# Designing a minibinder against ribosomal protein uS9

The target is the bacterial small ribosomal subunit protein uS9.

Target sequence: MSNVTAVGRRKNATARVILSKGKGQITVNGQAIDRYFDRDVSVMIAMQPLELTETTSQFDIAARCDGGGKSGQAGALRHGIARALNAMDAESYRSALKSAGLLTRDSRMVERKKYGQPGARKRYQFSKR

Starting minibinder: GLEEILQILRELPELLVADREDFRAAMGRHEAYVAEQQRKRAEEGSENAAEEEEEEKEEAEAIVEVYEIRVAVAIRQALRRIIAVLEADAQ

The two are predicted to dock like this:
């Protein structure tokens, strides 16, 4: 192959992802991912699908991000990479990506579903320590 | 053989401690970033303060998720290696 193309979205941000077999080079808008995103949290977020599937060194990614801010673009890129991986080899990757919630737009995973309470809110954040 | 398995088992705790140290460092950097943003918002005002604070919380949660994944992957890789040694020995 042959490239796989996918689109990811987060709020107003869009990421068009081209995934191909390679050595783990990731570029965003013509720059290395760690140069494009000046905060390391954005790089960490974007790379979650690759770490989850243990494929960081197997693919090269060229992405075009626009819209929103850099934080939204990192989420859009995460979503686009996950969708590209699923499109390339769903049998290998889909189960892990789906169970981690990476194949959907960022919709409600942080708020309520874990407690089953519509309208309930987290009282505190102890589990984050 | 047995020596290979023991080596894998010796390495795993060290990897997990390193991951925890990386997590603490990454969260510390994020907390410093958040404190600086809070200072800027207090000094300059912000039309989007609530949205910015929500994104900062989402980012902190994402840092936790990244390191939970790294721990899970490290354990999965160690077990996979141990199983491979045992399968080779059984042949």
């Amino acid at each position: 192959m042959s490239n796989v193309t996918a689109v990811g979205r987060r709020k107003n941000a869009t990421a068009r992802v081209i995934l191909s077999k390679g050595k783990g080079q990731i570029t965003v808008n013509g720059q290395a991912i760690d140069r494009y995103f000046d905060r390391d949290v954005s790089v960490m977020i974007a790379m979650q699908p690759l770490e989850l599937t243990e494929t960081t060194s197997q693919f090269d990614i060229a992405a075009r991000c626009d819209g929103g801010g850099k934080s939204g673009q990192a989420g859009a890129l995460r979503h686009g990479i996950a969708r590209a991986l699923n499109a390339m080899d769903a049998e290998s990757y889909r189960s892990a990506l789906k169970s981690a919630g990476l194949l959907t737009r960022d919709s409600r995973m942080v708020e309520r579903k874990k407690y089953g309470q519509p309208g309930a809110r987290k009282r505190y954040q102890f589990s984050k320590r | 053989g047995l020596e290979e398995i023991l080596q894998i088992l010796r390495e795993l705790p060290e990897l997990l401690v390193a991951d925890r140290e990386d997590f603490r460092a990454a969260m510390g950097r994020h907390e410093a970033y958040v404190a600086e943003q809070q200072r800027k918002r207090a000094e300059e005002g912000s039309e989007n303060a609530a949205e910015e604070e929500e994104e900062e919380k989402e980012e902190a949660e994402a840092i936790v998720e990244v390191y939970e994944i790294r721990v899970a992957v490290a354990i999965r890789q160690a077990l996979r290696r141990i199983i491979a040694v045992l399968e080779a020995d059984a042949q």

Nothing here is measured in a laboratory: every structure and every outcome is a computed prediction.

## The contacts with Arg39, Glu51 and Glu54

The first round puts glutamate in place of Tyr33, which lies on the binder's first helix against the target's Arg39. The variant's predicted affinity sinks far below that of the starting design. Glu33 does form a salt bridge with Arg39, so charge pairing seems a poor replacement for the ring's broad contact.

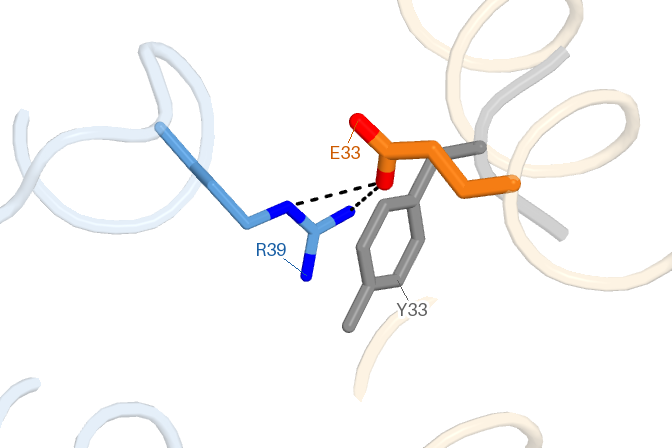
Glutamate in place of Tyr33 beside Arg39, with the old side chain gray, the new one orange and target residues blue. Here and below, any dashes link polar atoms that lie close in one sampled model; the discussion ignores those that don't recur across predictions.

Next comes phenylalanine in place of Arg70, a second-helix residue that forms a salt bridge with the target's Glu51. Relative to the starting design, it is predicted to bind worse. The binder shifts and the ring finds no lasting partner, suggesting that this spot needs the positive charge.

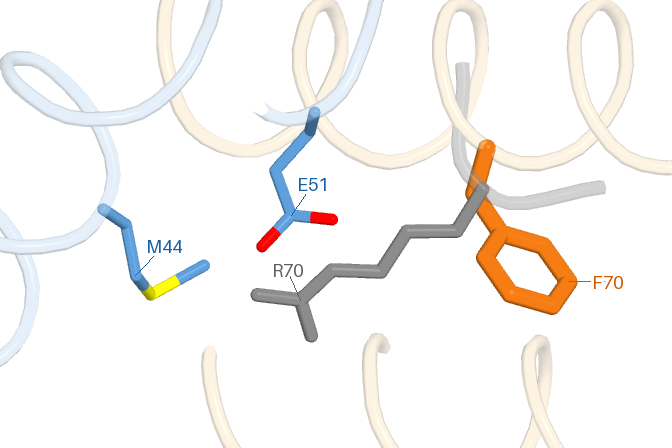
Phenylalanine in place of Arg70, with target Met44 and Glu51.

Methionine in place of Arg76 changes a side chain that pairs with the target's Glu54 and hydrogen-bonds to its Leu52 backbone. The modelled interaction becomes weaker. Methionine can supply neither bond, which probably explains the loss, and the binder settles differently.

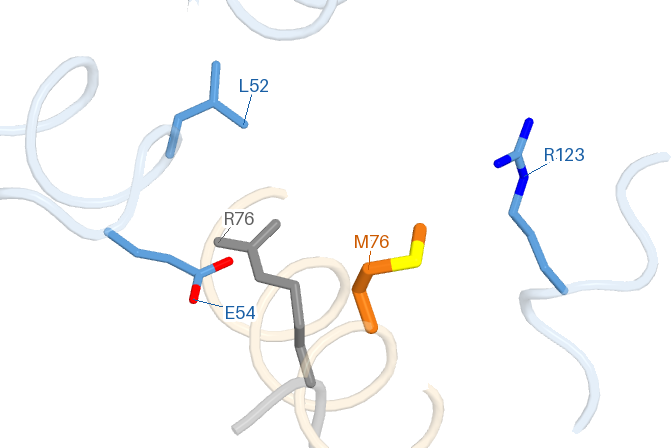
Methionine in place of Arg76, with target Leu52, Glu54 and Arg123.

## Along the second helix and across to Arg39

Round four tries serine in place of Glu55, the salt-bridge partner of the target's Lys11. Predicted affinity stays about level, and the starting design is retained. In a shifted pose, Ser55 hydrogen-bonds to the target's Ser71, perhaps offsetting the lost bridge.

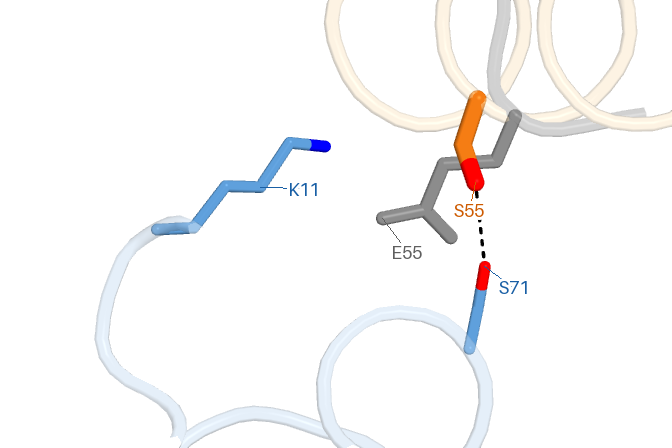
Serine in place of Glu55, with target Lys11 and Ser71.

Round five combines aspartate in place of Tyr33, tyrosine in place of Ile63 and valine in place of Glu65. The old residues respectively contact the target's Arg39, contact its Val41, and graze its Gln48, Arg78 and Met109. The combination is predicted to bind far worse. Asp33 pairs with Arg39, Tyr63 stays on Val41 and Val65 meets Met109, but the binder moves and loses other contacts with Val41 and Met44. Removing Tyr33 is a plausible cause, though not isolated here.

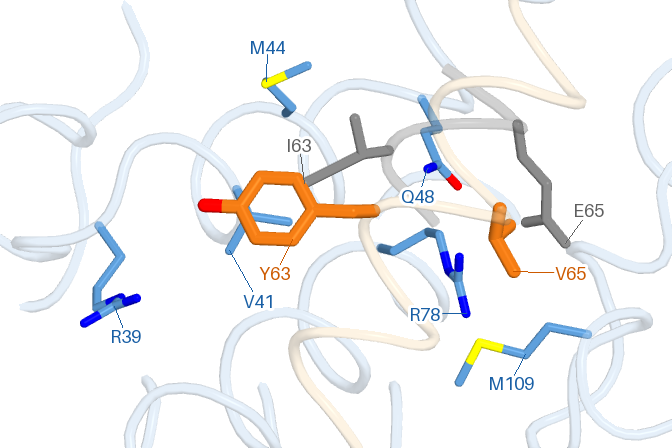
Valine in place of Glu65 and tyrosine in place of Ile63, with target Arg39, Val41, Met44, Gln48, Arg78 and Met109.

Aspartate in place of Glu65 then shortens that loosely engaged side chain on its own. The modelled interaction becomes stronger, making this the best design so far. Asp65 rests against the target's Met109 and forms a salt bridge with its Arg112, so the shorter acid apparently positions its charge better.

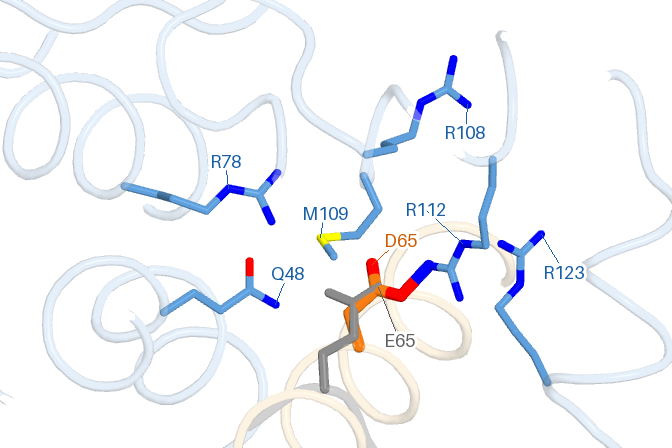
Aspartate in place of Glu65, with target Gln48, Arg78, Arg108, Met109, Arg112 and Arg123.

Round seven puts glutamine in place of Ala62, which sits against the target's Ile45 and hydrogen-bonds through its backbone to the target's Gln48. Computed affinity falls below that of the best design so far. Gln62 still reaches Ile45, but the backbone bond passes to the binder's Asp65, and contacts with the target's Lys11, Met44 and Glu51 drop away. The space may suit only a small residue.

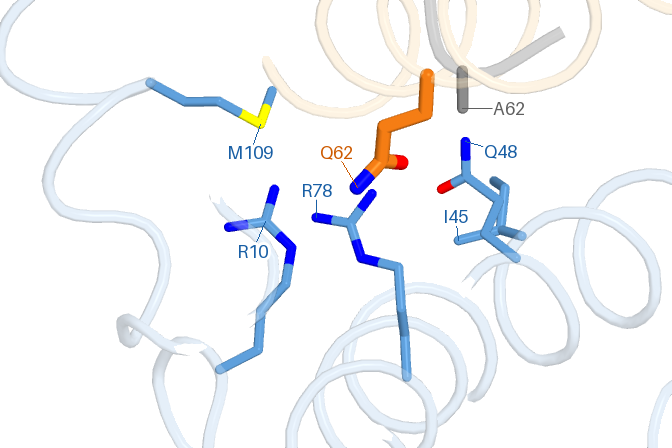
Glutamine in place of Ala62, with target Arg10, Ile45, Gln48, Arg78 and Met109.

Glutamine in place of Tyr33 offers the target's Arg39 a neutral amide instead of a ring. It is predicted to bind far worse. Gln33 keeps contact with Arg39, but the binder moves and loses contacts with the target's Met44 and Glu51. Mere contact seems insufficient; an aromatic face may be what holds the arginine well.

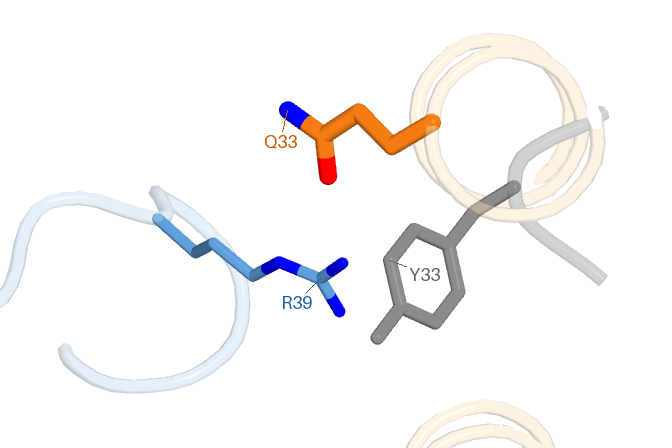
Glutamine in place of Tyr33, with target Arg39.

## From Gln48 to Glu54

Round nine tries leucine in place of Ile69, which nestles among the target's Gln48, Glu51 and Leu52. The modelled interaction is neither stronger nor weaker, and isoleucine stays. Leu69 keeps the last two contacts, suggesting that a similar hydrophobic shape will do.

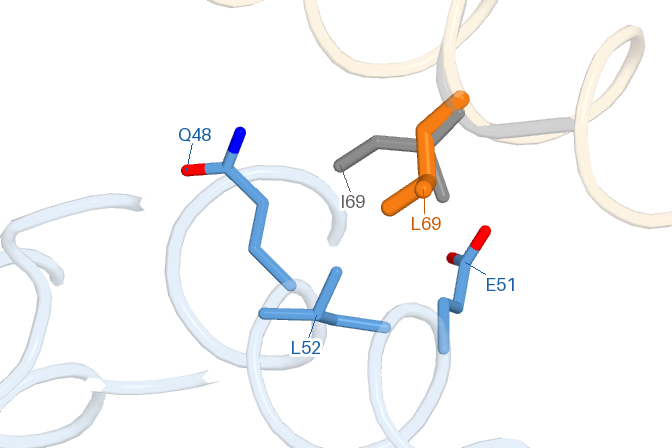
Leucine in place of Ile69, the old binder overlaid on the new pose, with target Gln48, Glu51 and Leu52.

Glutamate in place of Arg76 reverses the charge that engages the target's Glu54 and Leu52 backbone. Predicted affinity drops far below the best design so far. Glu76 holds on to nothing, and placing an acid near Glu54 plausibly adds repulsion to the loss already seen with methionine.

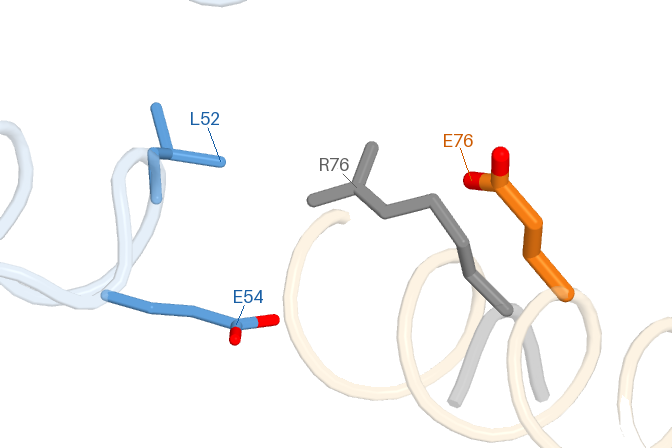
Glutamate in place of Arg76, with target Leu52 and Glu54.

Next is threonine in place of Val66, which touches the target's Met44 and Gln48. This variant is predicted to bind better and becomes the best design so far. Thr66 keeps the Met44 contact and hydrogen-bonds to Gln48. The likely advantage is a hydroxyl added to nearly the same branched shape.

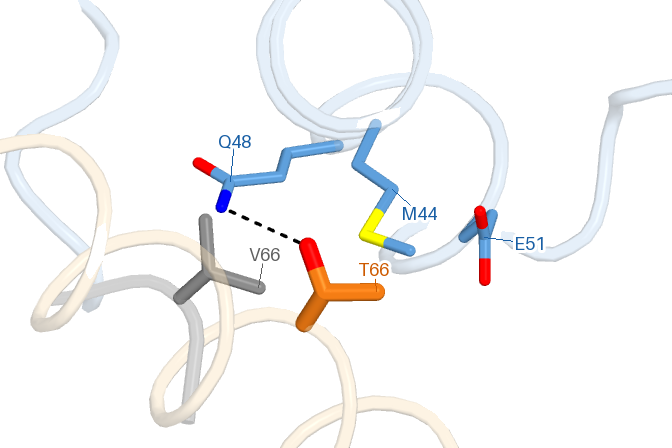
Threonine in place of Val66, with target Met44, Gln48 and Glu51.

## Around Arg10 and Arg39

Round twelve puts proline in place of Glu58, which forms a salt bridge with the target's Arg10. The modelled interaction becomes far weaker. Pro58 makes no lasting contact and the binder is displaced. Proline removes the charge and, lacking a backbone amide hydrogen, probably disturbs the helix too.

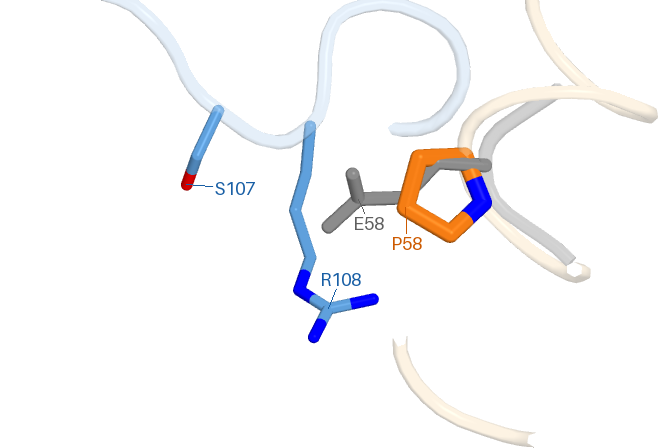
Proline in place of Glu58, the old binder overlaid on the new pose, with target Ser107 and Arg108.

Round thirteen brings aspartate in place of Glu58, glutamine in place of Glu59 and glutamine in place of Glu61. Beforehand, Glu58 pairs with the target's Arg10, Glu59 pairs with its Arg39 and touches its Val41, and Glu61 has no stable partner. Predicted affinity rises, and all three are carried forward.

In the adjusted pose, Asp58 bridges both Arg10 and Arg112 of the target, Gln59 hydrogen-bonds to Arg39 while staying on Val41, and Gln61 remains free. The binder's Glu55 also reaches Arg10, and its Ala26 takes over the contact with the target's Met44 from Thr66 and Tyr67. The richer charge network may explain the gain, but no single substitution can be credited.

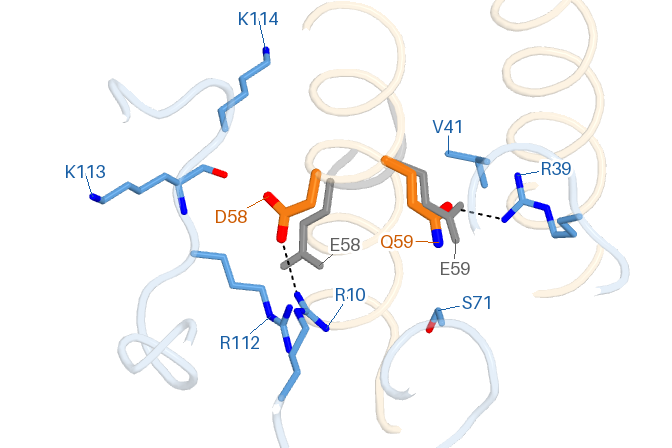
Glutamine in place of Glu59 and aspartate in place of Glu58, with target Arg10, Arg39, Val41, Ser71, Arg112, Lys113 and Lys114.

Alanine in place of Tyr33 strips away the ring lying against the target's Arg39. It is predicted to bind worse than the best design so far. Ala33 hardly reaches Arg39, and the binder's Gln59 loses its hydrogen bond there, so the ring may also steady the arginine for its neighbors.

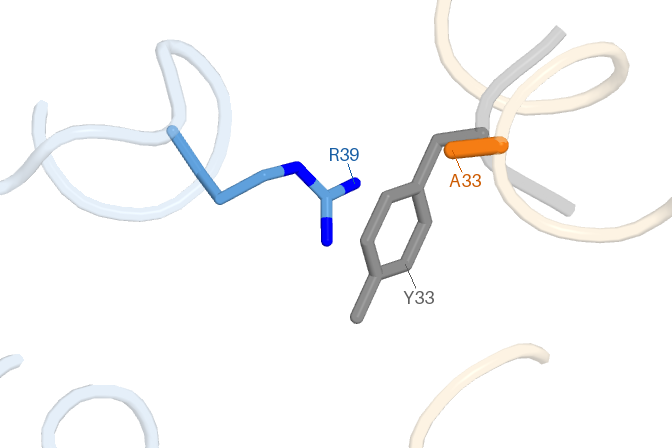
Alanine in place of Tyr33, with target Arg39.

## The target helix and its flanking loops

Round fifteen combines leucine in place of Ala26, alanine in place of the binder's Glu51 and glutamate in place of Arg70. Ala26 touches the target's Met44, the binder's Glu51 has no firm partner, and Arg70 pairs with the target's Glu51. The modelled interaction becomes far weaker. Leu26 spreads over the target's Asp40, Val41 and Met44, Ala51 stays free, and Glu70 sits close to the target's Glu51. That repulsion is the likeliest cause, though the three effects cannot be separated.

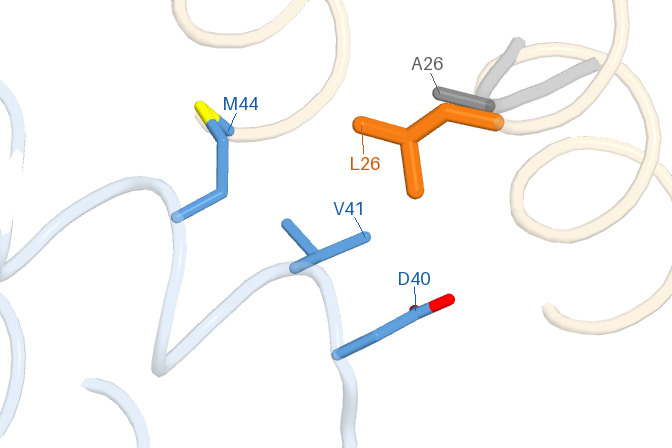
Leucine in place of Ala26, the old binder overlaid on the new pose, with target Asp40, Val41 and Met44.

Lysine in place of Ile69 introduces a charge where the binder meets the target's Gln48, Glu51 and Leu52. Predicted affinity falls. Lys69 leaves Gln48 and gains a salt bridge with the target's Glu54, but the binder moves and its Glu55 lets go of the target's Lys11 and Ser71. A compact hydrophobic residue seems to seat the helix better.

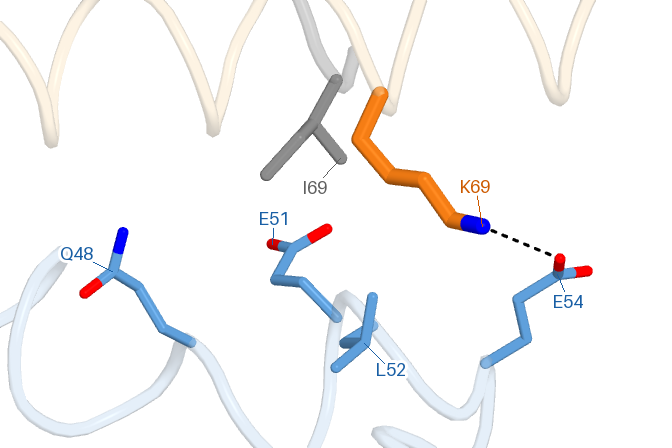
Lysine in place of Ile69, with target Gln48, Glu51, Leu52 and Glu54.

Round seventeen tries glutamine in place of Tyr33, glutamine in place of the binder's Glu54 and serine in place of Gln77. The originals respectively touch the target's Arg39, touch its Arg112 and hydrogen-bond to its Glu54. The variant is predicted to bind far worse. With the binder repositioned, Gln33 hydrogen-bonds to Arg39, while Gln54 and Ser77 only brush the target's Arg108 and Glu54. Gln33 alone brought a large predicted loss earlier, so it may account for much of this.

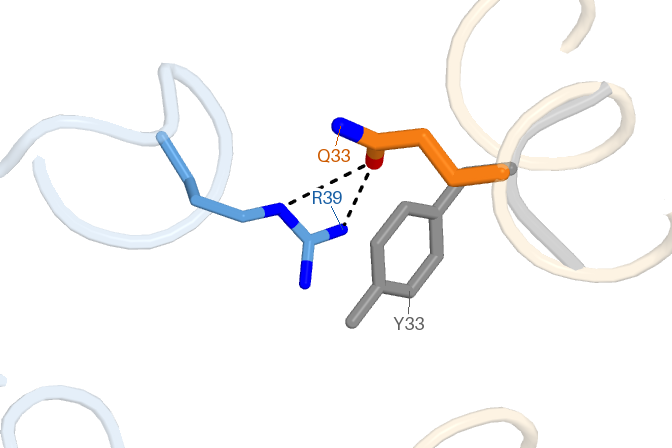
Glutamine in place of Tyr33, the old binder overlaid on the new pose, with target Arg39.

## The edges of the interface

Round eighteen brings threonine in place of the binder's unengaged Glu51, phenylalanine in place of Asp65, and serine in place of Arg80. Asp65 by now only grazes the target's Gln48, while Arg80 pairs with its Glu54. The modelled interaction is about as strong as before, and none is kept. The binder shifts, Thr51 skims the target's Lys11, Phe65 lies against its Gln48 and Ala100, and Ser80 loses contact. New packing may balance the lost bridge.

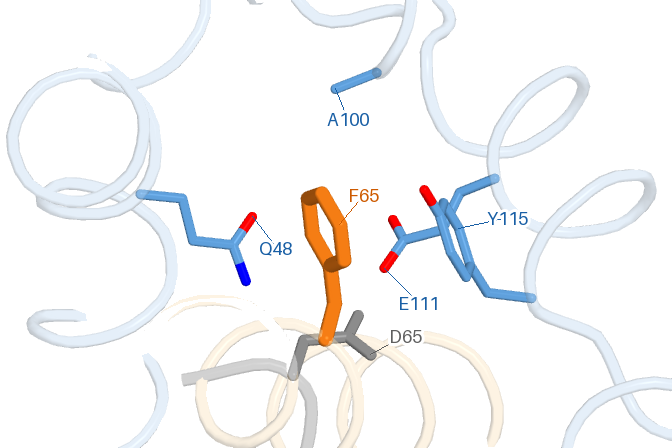
Phenylalanine in place of Asp65, with target Gln48, Ala100, Glu111 and Tyr115.

Round nineteen puts glutamine in place of Lys57, which has no lasting partner on the target. Predicted affinity stays level, so lysine remains. Gln57 touches the target's Arg123 and Tyr124 and hydrogen-bonds to the Tyr124 backbone. The contacts do not explain why this brings no gain.

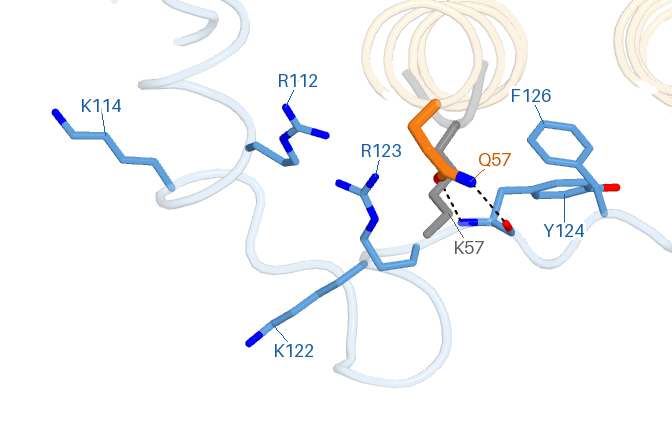
Glutamine in place of Lys57, with target Arg112, Lys114, Lys122, Arg123, Tyr124 and Phe126.

## What uS9 wants from a binder

The best design overall comes from round thirteen and carries Asp58, Gln59, Gln61, Asp65 and Thr66. It is predicted to bind far better than the starting design, with a confidently modelled interface.

Final sequence: GLEEILQILRELPELLVADREDFRAAMGRHEAYVAEQQRKRAEEGSENAAEEEEEEKDQAQAIVDTYEIRVAVAIRQALRRIIAVLEADAQ

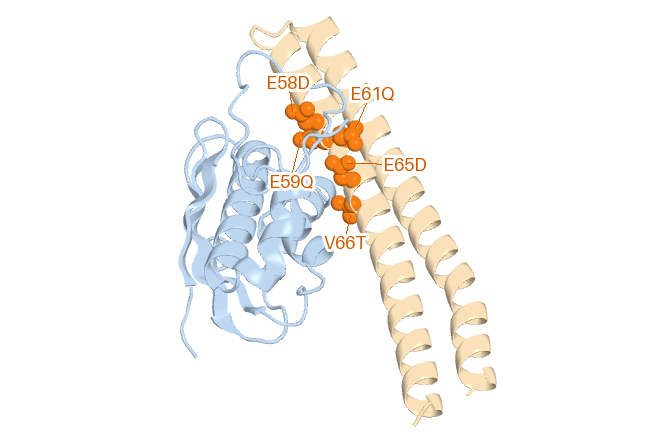
The final complex, with the target pale blue, the binder pale orange and the side chains that differ from the start as orange spheres.

The predictions favor tyrosine at binder position 33 against the target's Arg39, supported by hydrogen bonds from His30 and Gln59. Along the target's Val41 to Leu52 stretch, they favor a small residue at binder position 62, threonine at 66 to bond with Gln48, and isoleucine or leucine at 69.

Charges are best matched locally. Binder acids at 55 and 58 face the target's Arg10, Lys11 and Arg112, although serine is tolerated at 55. Aspartate is favored over glutamate at 65, even though its salt bridge does not persist. Arginines at 70 and 76 suit the target's Glu51 and Glu54.

The models argue against trading Tyr33 for a small or polar residue, neutralizing or reversing either of those arginines, enlarging Ala62, or placing proline at 58. Nor does a new salt bridge guarantee a predicted gain, particularly when it replaces a well-fitting aromatic or hydrophobic side chain.